# Mutating a minibinder against a Succinimonas DUF2498 family protein

Target, a DUF2498 family protein from Succinimonas (possibly a single domain of it): MTDTPDCEQSLHEEDFSENTECTGIFGSARPQKAPVSREEIIRMANEMIKKDWEYMDGMEVNDALQRDEAIVLRGEFFLDAQGLPTPKTNAVFNMFHRVSVELSRKYRIAQAPASPSDK

Starting minibinder: DRREEFKILKAFYIDQFEQFFDILEKRIKKGGKSEKLEKAFQEFIEFFIQNFLNLMEEEPEDEEEEEELEKQFKEFAKYMLKKFKRFKKAIKKQ

Predicted structure:
């Protein structure tokens, strides 16, 4: 909760450089998570949930976002007409959690800097 | 690594709870009945707590995993309590 905008300090516009400045460093020995688009994560997540043993017809990932080191998945949670959780909601949570863990190990969602050219 | 798993679980649960909370806040602004809104909020809290406790029964493998899971659970619980206080104030202002 105190995750202030400072947690996004890696994209400081004041440096005028958007690269990682790893130019000239021999060998990227440290595995870094590959940046991917949100749309790519959604596609991968949808393929992965279909292989999950808790998958049921109608389950779908329709959004994803980066929270710190985690890729969190959003989708249909099968809330009832009053907006309350149902038994299928629990299955979706467990399934999305497992897929999120797998994706978070390999990828991170590429975050655009807070530049005014996002239009 | 299960410790990263627990951090991802907390982040996922917080994000989902925020979406549910937005639904409740919109109903408060439309003048929804506070008694039904309170019951819905309590059911969301119970749902998330039960899912988190069920995950804790899968037992951490060592003390470091146990400490991390407890830390994530405490942070999630503190977050929910904060939202509950704001929710109760919003209902009273109605």
């Amino acid at each position: 909760m105190t995750d202030t905008p400072d947690c996004e300090q890696s994209l400081h516009e004041e440096d005028f450089s958007e690269n990682t400045e790893c130019t000239g460093i021999f060998g990227s020995a440290r595995p870094q998570k590959a940046p991917v688009s949100r749309e790519e994560i959604i596609r991968m997540a949808n393929e992965m949930i279909k292989k999950d043993w808790e998958y049921m017809d109608g389950m779908e990932v329709n959004d994803a976002l980066q929270r710190d080191e985690a890729i969190v998945l959003r989708g249909e949670f099968f809330l009832d007409a009053q907006g309350l959780p149902t038994p299928k909601t629990n299955a979706v949570f467990n399934m999305f959690h497992r897929v999120s863990v797998e994706l978070s190990r390999k990828y991170r969602i590429a975050q655009a800097p807070a530049s005014p050219s996002d239009k | 690594d299960r410790r990263e798993e627990f951090k991802i679980l907390k982040a996922f649960y917080i994000d989902q709870f925020e979406q549910f909370f937005d639904i409740l806040e919109k109903r408060i602004k439309k003048g929804g009945k506070s008694e039904k809104l309170e019951k819905a909020f309590q059911e969301f809290i119970e749902f998330f707590i039960q899912n988190f406790l069920n995950l804790m029964e899968e037992e951490p493998e060592d003390e470091e995993e146990e400490e991390e899971l407890e830390k994530q659970f405490k942070e999630f619980a503190k977050y929910m309590l904060k939202k509950f206080k704001r929710f109760k104030k919003a209902i009273k202002k109605q």

Every effect below comes from comparing predicted complexes, so structures and outcomes alike were computed rather than measured.

## Design 1: I14Y+K36Q

The I14Y+K36Q variant was a keeper, predicted to bind better than the starting sequence. On the binder's first helix, I14 had only grazed target R67, and Y14 made no lasting contact. Position 36, on the second helix, made none before or after.

Elsewhere, binder Q19 and F20 settled against target F77, and binder I23 against target L79. The benefit may have been indirect, and neither mutation could be credited alone. This became the parent sequence.

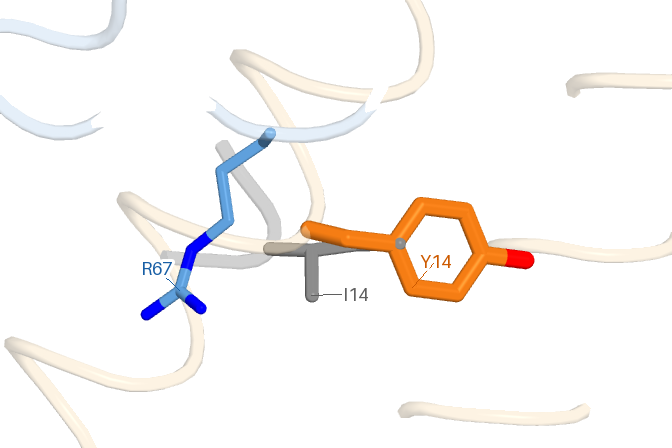
Binder I14Y near target R67, with the old side chain in gray, the new one in orange and target residues in blue. Dashes in these pictures mark polar contacts in a single prediction; the text counts only contacts that most of the models share.

## Design 2: N51K

Next came N51K, and the resulting binder was predicted to be tighter than the parent sequence. N51, on the second helix, had rested against target F93. Lysine kept that contact and added hydrogen bonds to target N90 and N94. Its length probably suited the site, letting the carbon chain lie along the ring while the amino group reached the two amides. N51K was carried forward.

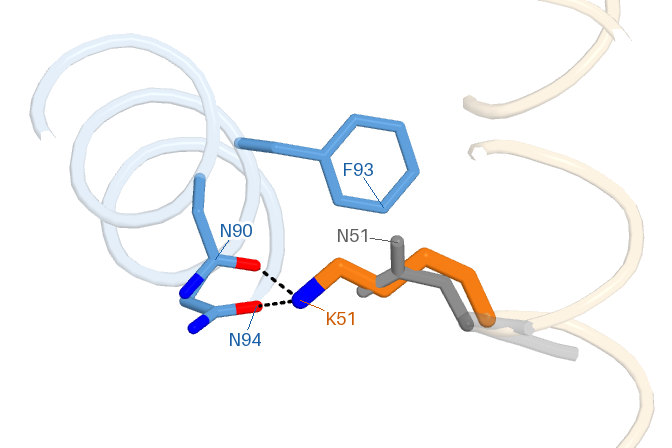
Binder N51K with target N90, F93 and N94.

## Design 3: E43F

With E43F, the predicted complex was looser than that of the parent sequence. E43, on the second helix, had leaned on target L84. Phenylalanine touched both L84 and P85 in that loop, but binder F47, one turn along, lost contact with target N90. The ring may have gained its extra contact at the cost of its neighbor's fit. E43 stayed.

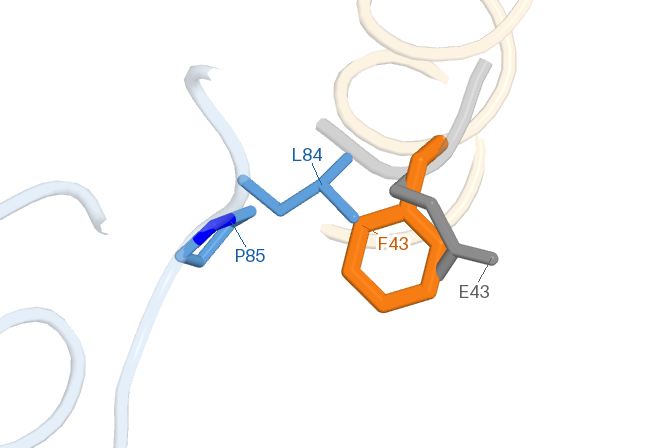
Binder E43F beside target L84 and P85.

## Design 4: Q19A

The Q19A variant brought no predicted gain or loss. Glutamine on the first helix had lain against target R74 and F77, and alanine still reached both. The part of the side chain nearest the backbone apparently supplied most of what mattered in this background. The parent sequence kept Q19.

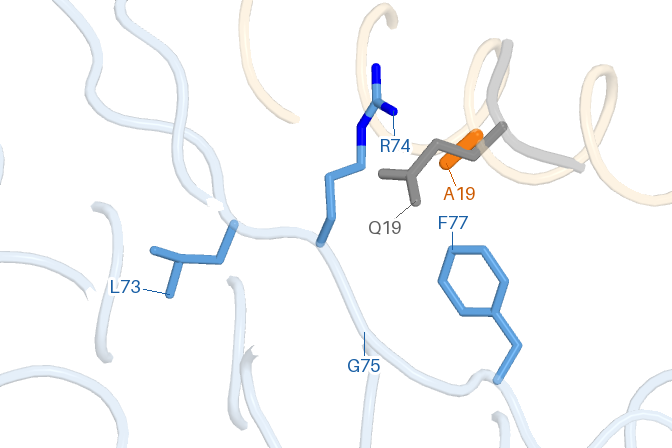
Binder Q19A with target L73, R74, G75 and F77.

## Design 5: F12L+Q16N

F12L+Q16N gave a binder predicted to be looser than the parent sequence. Both positions lie on the first helix. F12 had nestled against target F93, F96, H97 and S100. Leucine kept H97 and S100 but traded the two phenylalanines for target A70 and V72.

Binder Q16 had hydrogen-bonded to the backbone of target L73 and touched F77 and F93. The shorter asparagine kept only F93 of these and bonded to target H97 instead. Losing either the aromatic packing or the backbone bond could have explained the result, and the pair was dropped.

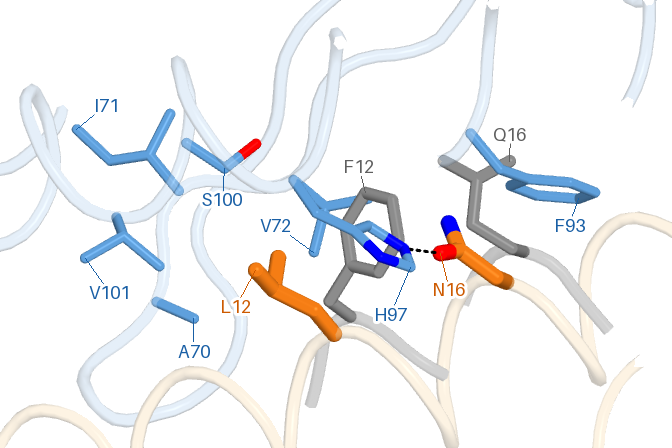
Binder F12L+Q16N among target residues including A70, V72, F93, H97 and S100.

## Design 6: A77K

The complex with the A77K binder was predicted to be tighter than with the parent sequence. This position is on the binder's third helix, and neither residue made a sustained contact with the target. Elsewhere, binder I8 picked up target E69 while binder Q16 let go of target F77. Those shifts did not clearly explain the gain. A77K joined I14Y+K36Q+N51K in the parent sequence.

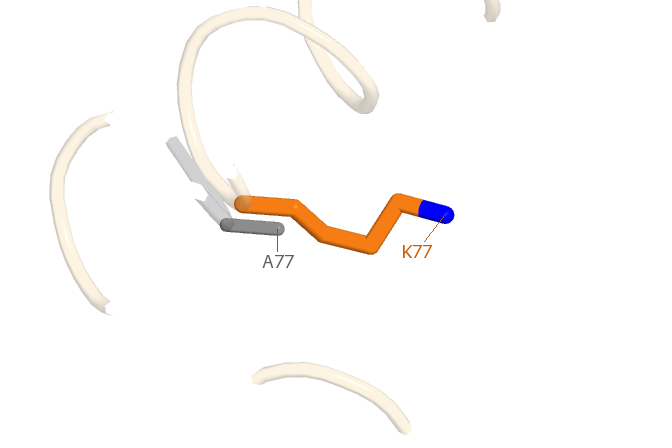
Binder A77K, with no target residue close enough to be drawn.

## Design 7: R3L+E5Q

The R3L+E5Q variant was one to drop, with much worse predicted binding. Position 3, at the start of the first helix, had no persistent target contact either way. E5, however, had formed a salt bridge with target R105, and the neutral glutamine merely brushed R105 and V101. The salt bridge from binder E18 to target R67 also disappeared. Removing the charge at position 5 was the more obvious suspect, although a contribution from R3L could not be excluded.

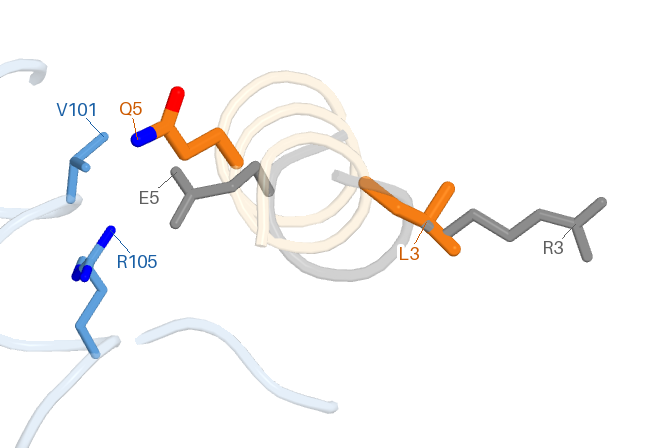
Binder R3L+E5Q, shown with target V101 and R105.

## Design 8: F20V

With F20V, the binder was predicted to be far looser than the parent sequence. F20 had extended from the first helix to target L79. Valine lost that contact and only skimmed target F77 and F93, while binder Y13 came away from F93.

New contacts from binder L24, R27 and A40 to the target loop spanning D80 to L84 did not compensate. A short, branched side chain was probably unable to fill the space the ring had occupied, so F20 stayed.

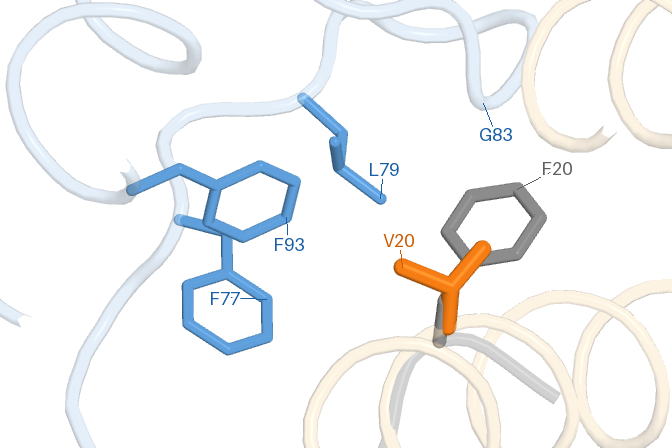
Binder F20V with target F77, L79, G83 and F93.

## Design 9: Q16N

The complex bearing Q16N alone was predicted to be much looser than that of the parent sequence. Asparagine still touched target F93 but lost glutamine's hydrogen bond to the target L73 backbone. Binder D15 also lost its packing against target R67, and binder E18 its salt bridge to it.

The two amides differ by just one methylene, which suggested that reach to the target's strand was essential. Q16N was discarded.

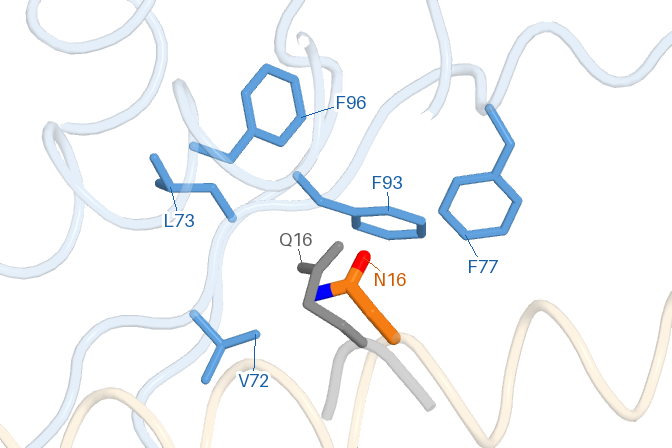
Binder Q16N with target V72, L73, F77, F93 and F96.

## Design 10: F12L+Q16N with A77K present

The F12L+Q16N variant, this time built on the parent sequence containing A77K, was predicted to bind far worse. Binder L12 touched target V72, H97 and S100 but again missed F93 and F96. Binder N16 kept target F93 and lacked the bond to the L73 backbone. Since Q16N had already caused a large drop alone, this design could not reveal the separate cost of F12L. The pair was dropped again.

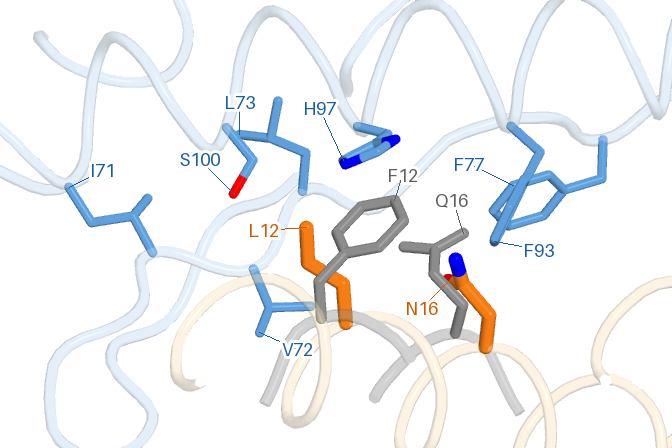
Binder F12L+Q16N with target residues including V72, L73, F93, H97 and S100.

## Design 11: I8A+F12L

I8A+F12L yielded a binder predicted to be much looser than the parent sequence. On the first helix, I8 had bridged target E69 and A70 on one side and helical V101 and S104 on the other. Alanine retained just a glancing contact with A70. One turn along, L12 kept only target H97.

Binder Q16 also lost its backbone bond, and binder E4 its salt bridge to target K33. Shrinking two adjacent hydrophobic residues probably left this stretch underfilled, though their shares were not separated. Neither was kept.

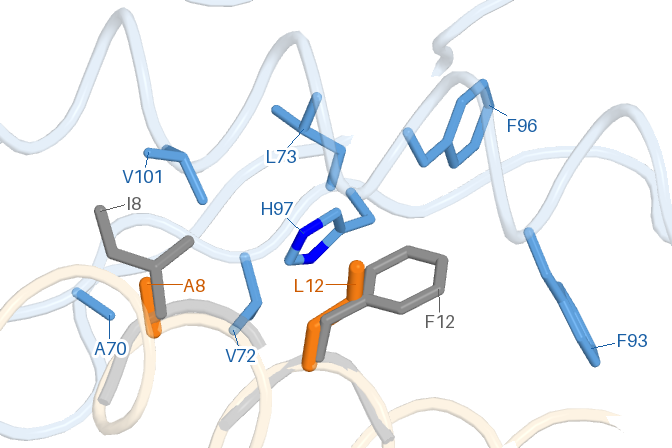
Binder I8A+F12L, with the old binder overlaid on the new pose, near target residues including A70, F93, F96, H97 and V101.

## Design 12: Y13S+Q19R

With Y13S+Q19R, the predicted complex was looser than that of the parent sequence. Y13, on the first helix, had rested on target F93, whereas serine made no stable contact. In this parent sequence, Q19 touched target R74 and F77 and also hydrogen-bonded to the L73 backbone. Arginine kept only R74, bringing two positive charges together. Both the missing ring and charge repulsion were plausible causes, and the pair was set aside.

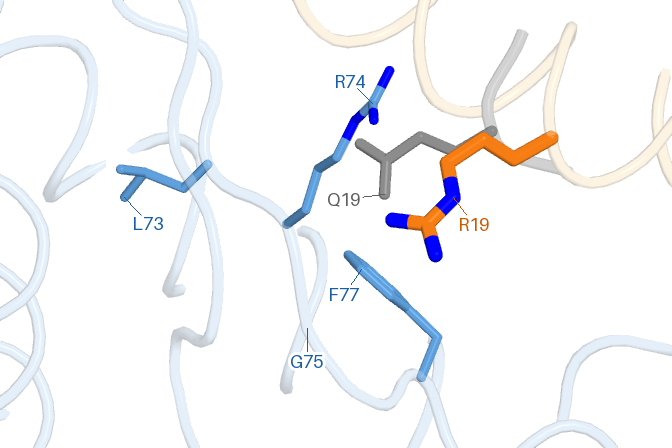
The binder's Q19R mutation with target L73, R74, G75 and F77.

## Design 13: I23M

The I23M variant was predicted to bind worse and was dropped. I23, farther along the first helix, had touched both target F77 and L79. Methionine held only L79, although binder Q16 regained F77. Both side chains are hydrophobic, so isoleucine's branched, less flexible shape probably fitted this loop better.

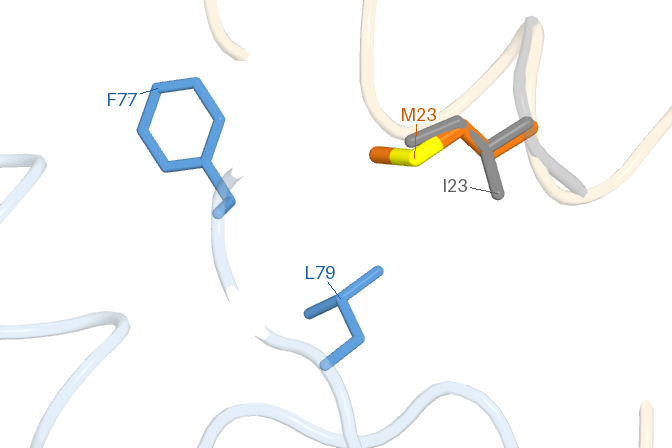
Binder I23M beside target F77 and L79.

## Design 14: F12H

F12H produced a binder predicted to be far looser than the parent sequence. Histidine stayed against target F96 and H97 and formed a hydrogen bond to the F93 backbone. It gave up phenylalanine's packing with F93 and S100, however, and binder Y13 lost F93 too.

This mutation isolated position 12, and suggested that a smaller, polar ring could not replace a large nonpolar one, even with an added hydrogen bond. That also fitted the leucine designs. F12 stayed.

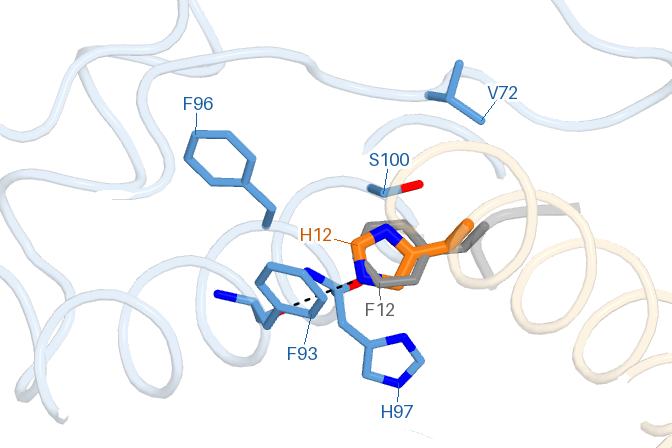
Binder F12H with target V72, F93, F96, H97 and S100.

## Design 15: Q16F

The complex with the Q16F binder was predicted to be much looser than with the parent sequence. Phenylalanine lay against target F77 and F93, but its side chain could not hydrogen-bond to the L73 backbone. Binder F12 also lost target S100, and binder E18 its salt bridge to target R67. A shorter amide and a larger ring had now both lost the L73 bond, suggesting that glutamine's combination of length and polarity mattered. Q16 was retained.

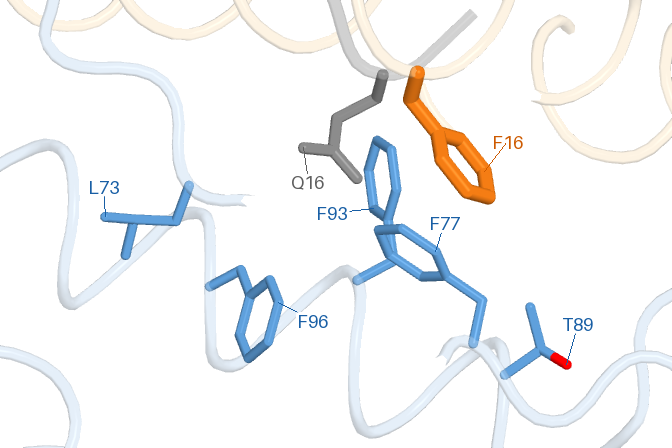
Binder Q16F with target L73, F77, T89, F93 and F96.

## Design 16: Y13D

The Y13D variant was another to drop, predicted to bind far worse. Like serine earlier, aspartate lost tyrosine's contact with target F93 and found no replacement. Binder K51 also lost its hydrogen bond to target N90, and binder E18 its salt bridge to target R67. The missing ring probably mattered in both variants, and a negative charge near the aromatic patch may have added to the cost here.

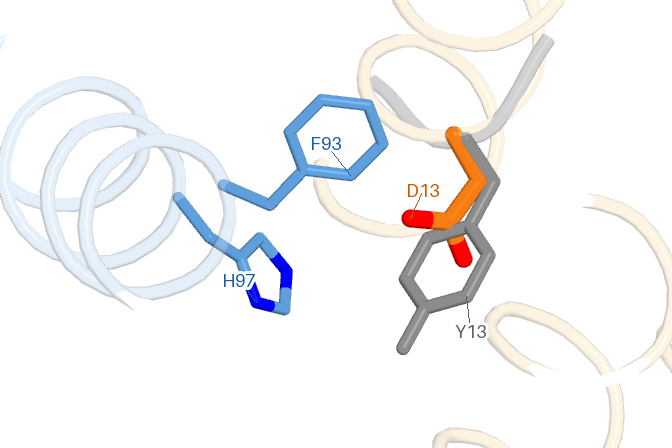
Binder Y13D with target F93 and H97.

## Design 17: D15I+F48Y

With D15I+F48Y, the binder was predicted to be much looser than the parent sequence. D15, on the first helix, had formed salt bridges with target R67 and R74 while touching V72. Isoleucine contacted target L65 and V72 but could not pair with either arginine, and binder E18 lost its bridge to R67 as well.

On the second helix, Y48 touched target F93 just as F48 had. The lost charge pairs were therefore the likelier cause, although neither mutation was tested alone. Both were discarded.

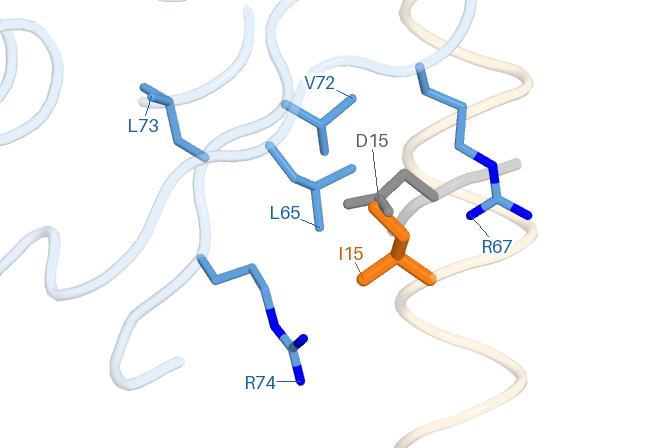
The binder's D15I mutation with target L65, R67, V72, L73 and R74.

## The best design and what the predictions favored

The best design carried I14Y+K36Q+N51K+A77K. It was predicted to bind far better than the starting minibinder, with a confidently modelled interface.

Its sequence: DRREEFKILKAFYYDQFEQFFDILEKRIKKGGKSEQLEKAFQEFIEFFIQKFLNLMEEEPEDEEEEEELEKQFKEFKKYMLKKFKRFKKAIKKQ

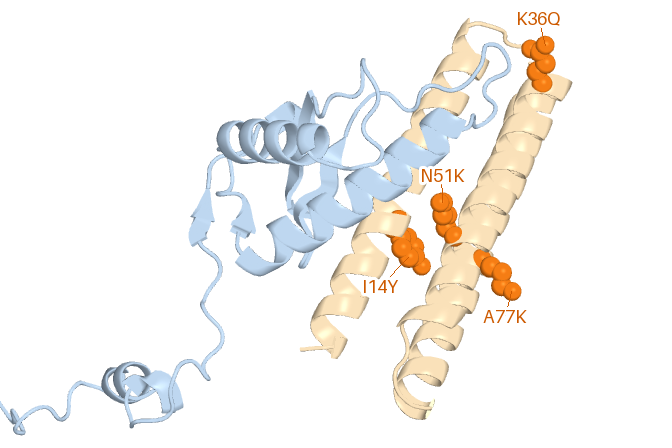
The whole final complex, with the target in pale blue, the binder in pale orange and side chains that differ from the start as orange spheres.

The predictions favored large nonpolar surfaces around target F93, F96 and H97. Binder F12 and Y13 had the clearest support, with F47 and F48 also lying against target F93. On either side, binder I8 filled the space between target A70 and V101, while F20 and the branched I23 covered the target's F77 to L79 loop.

They also favored precisely placed polar groups: glutamine at binder position 16 to reach the target L73 backbone, and lysine at 51 to reach target N90 and N94. Acidic binder residues appeared to suit the target's basic ones, with D15 and E18 facing R67, D15 also facing R74, and E5 facing R105, although the evidence came from paired mutations. Binder position 19 tolerated alanine, and the mutations kept at 14, 36 and 77 made no direct, lasting contact.

The predictions argued against smaller or more polar residues in the binder's aromatic core, a shorter amide or a ring at 16, methionine at 23 and phenylalanine at 43. More tentatively, they disfavored removing the binder's acidic charges or placing a positive one beside target R74.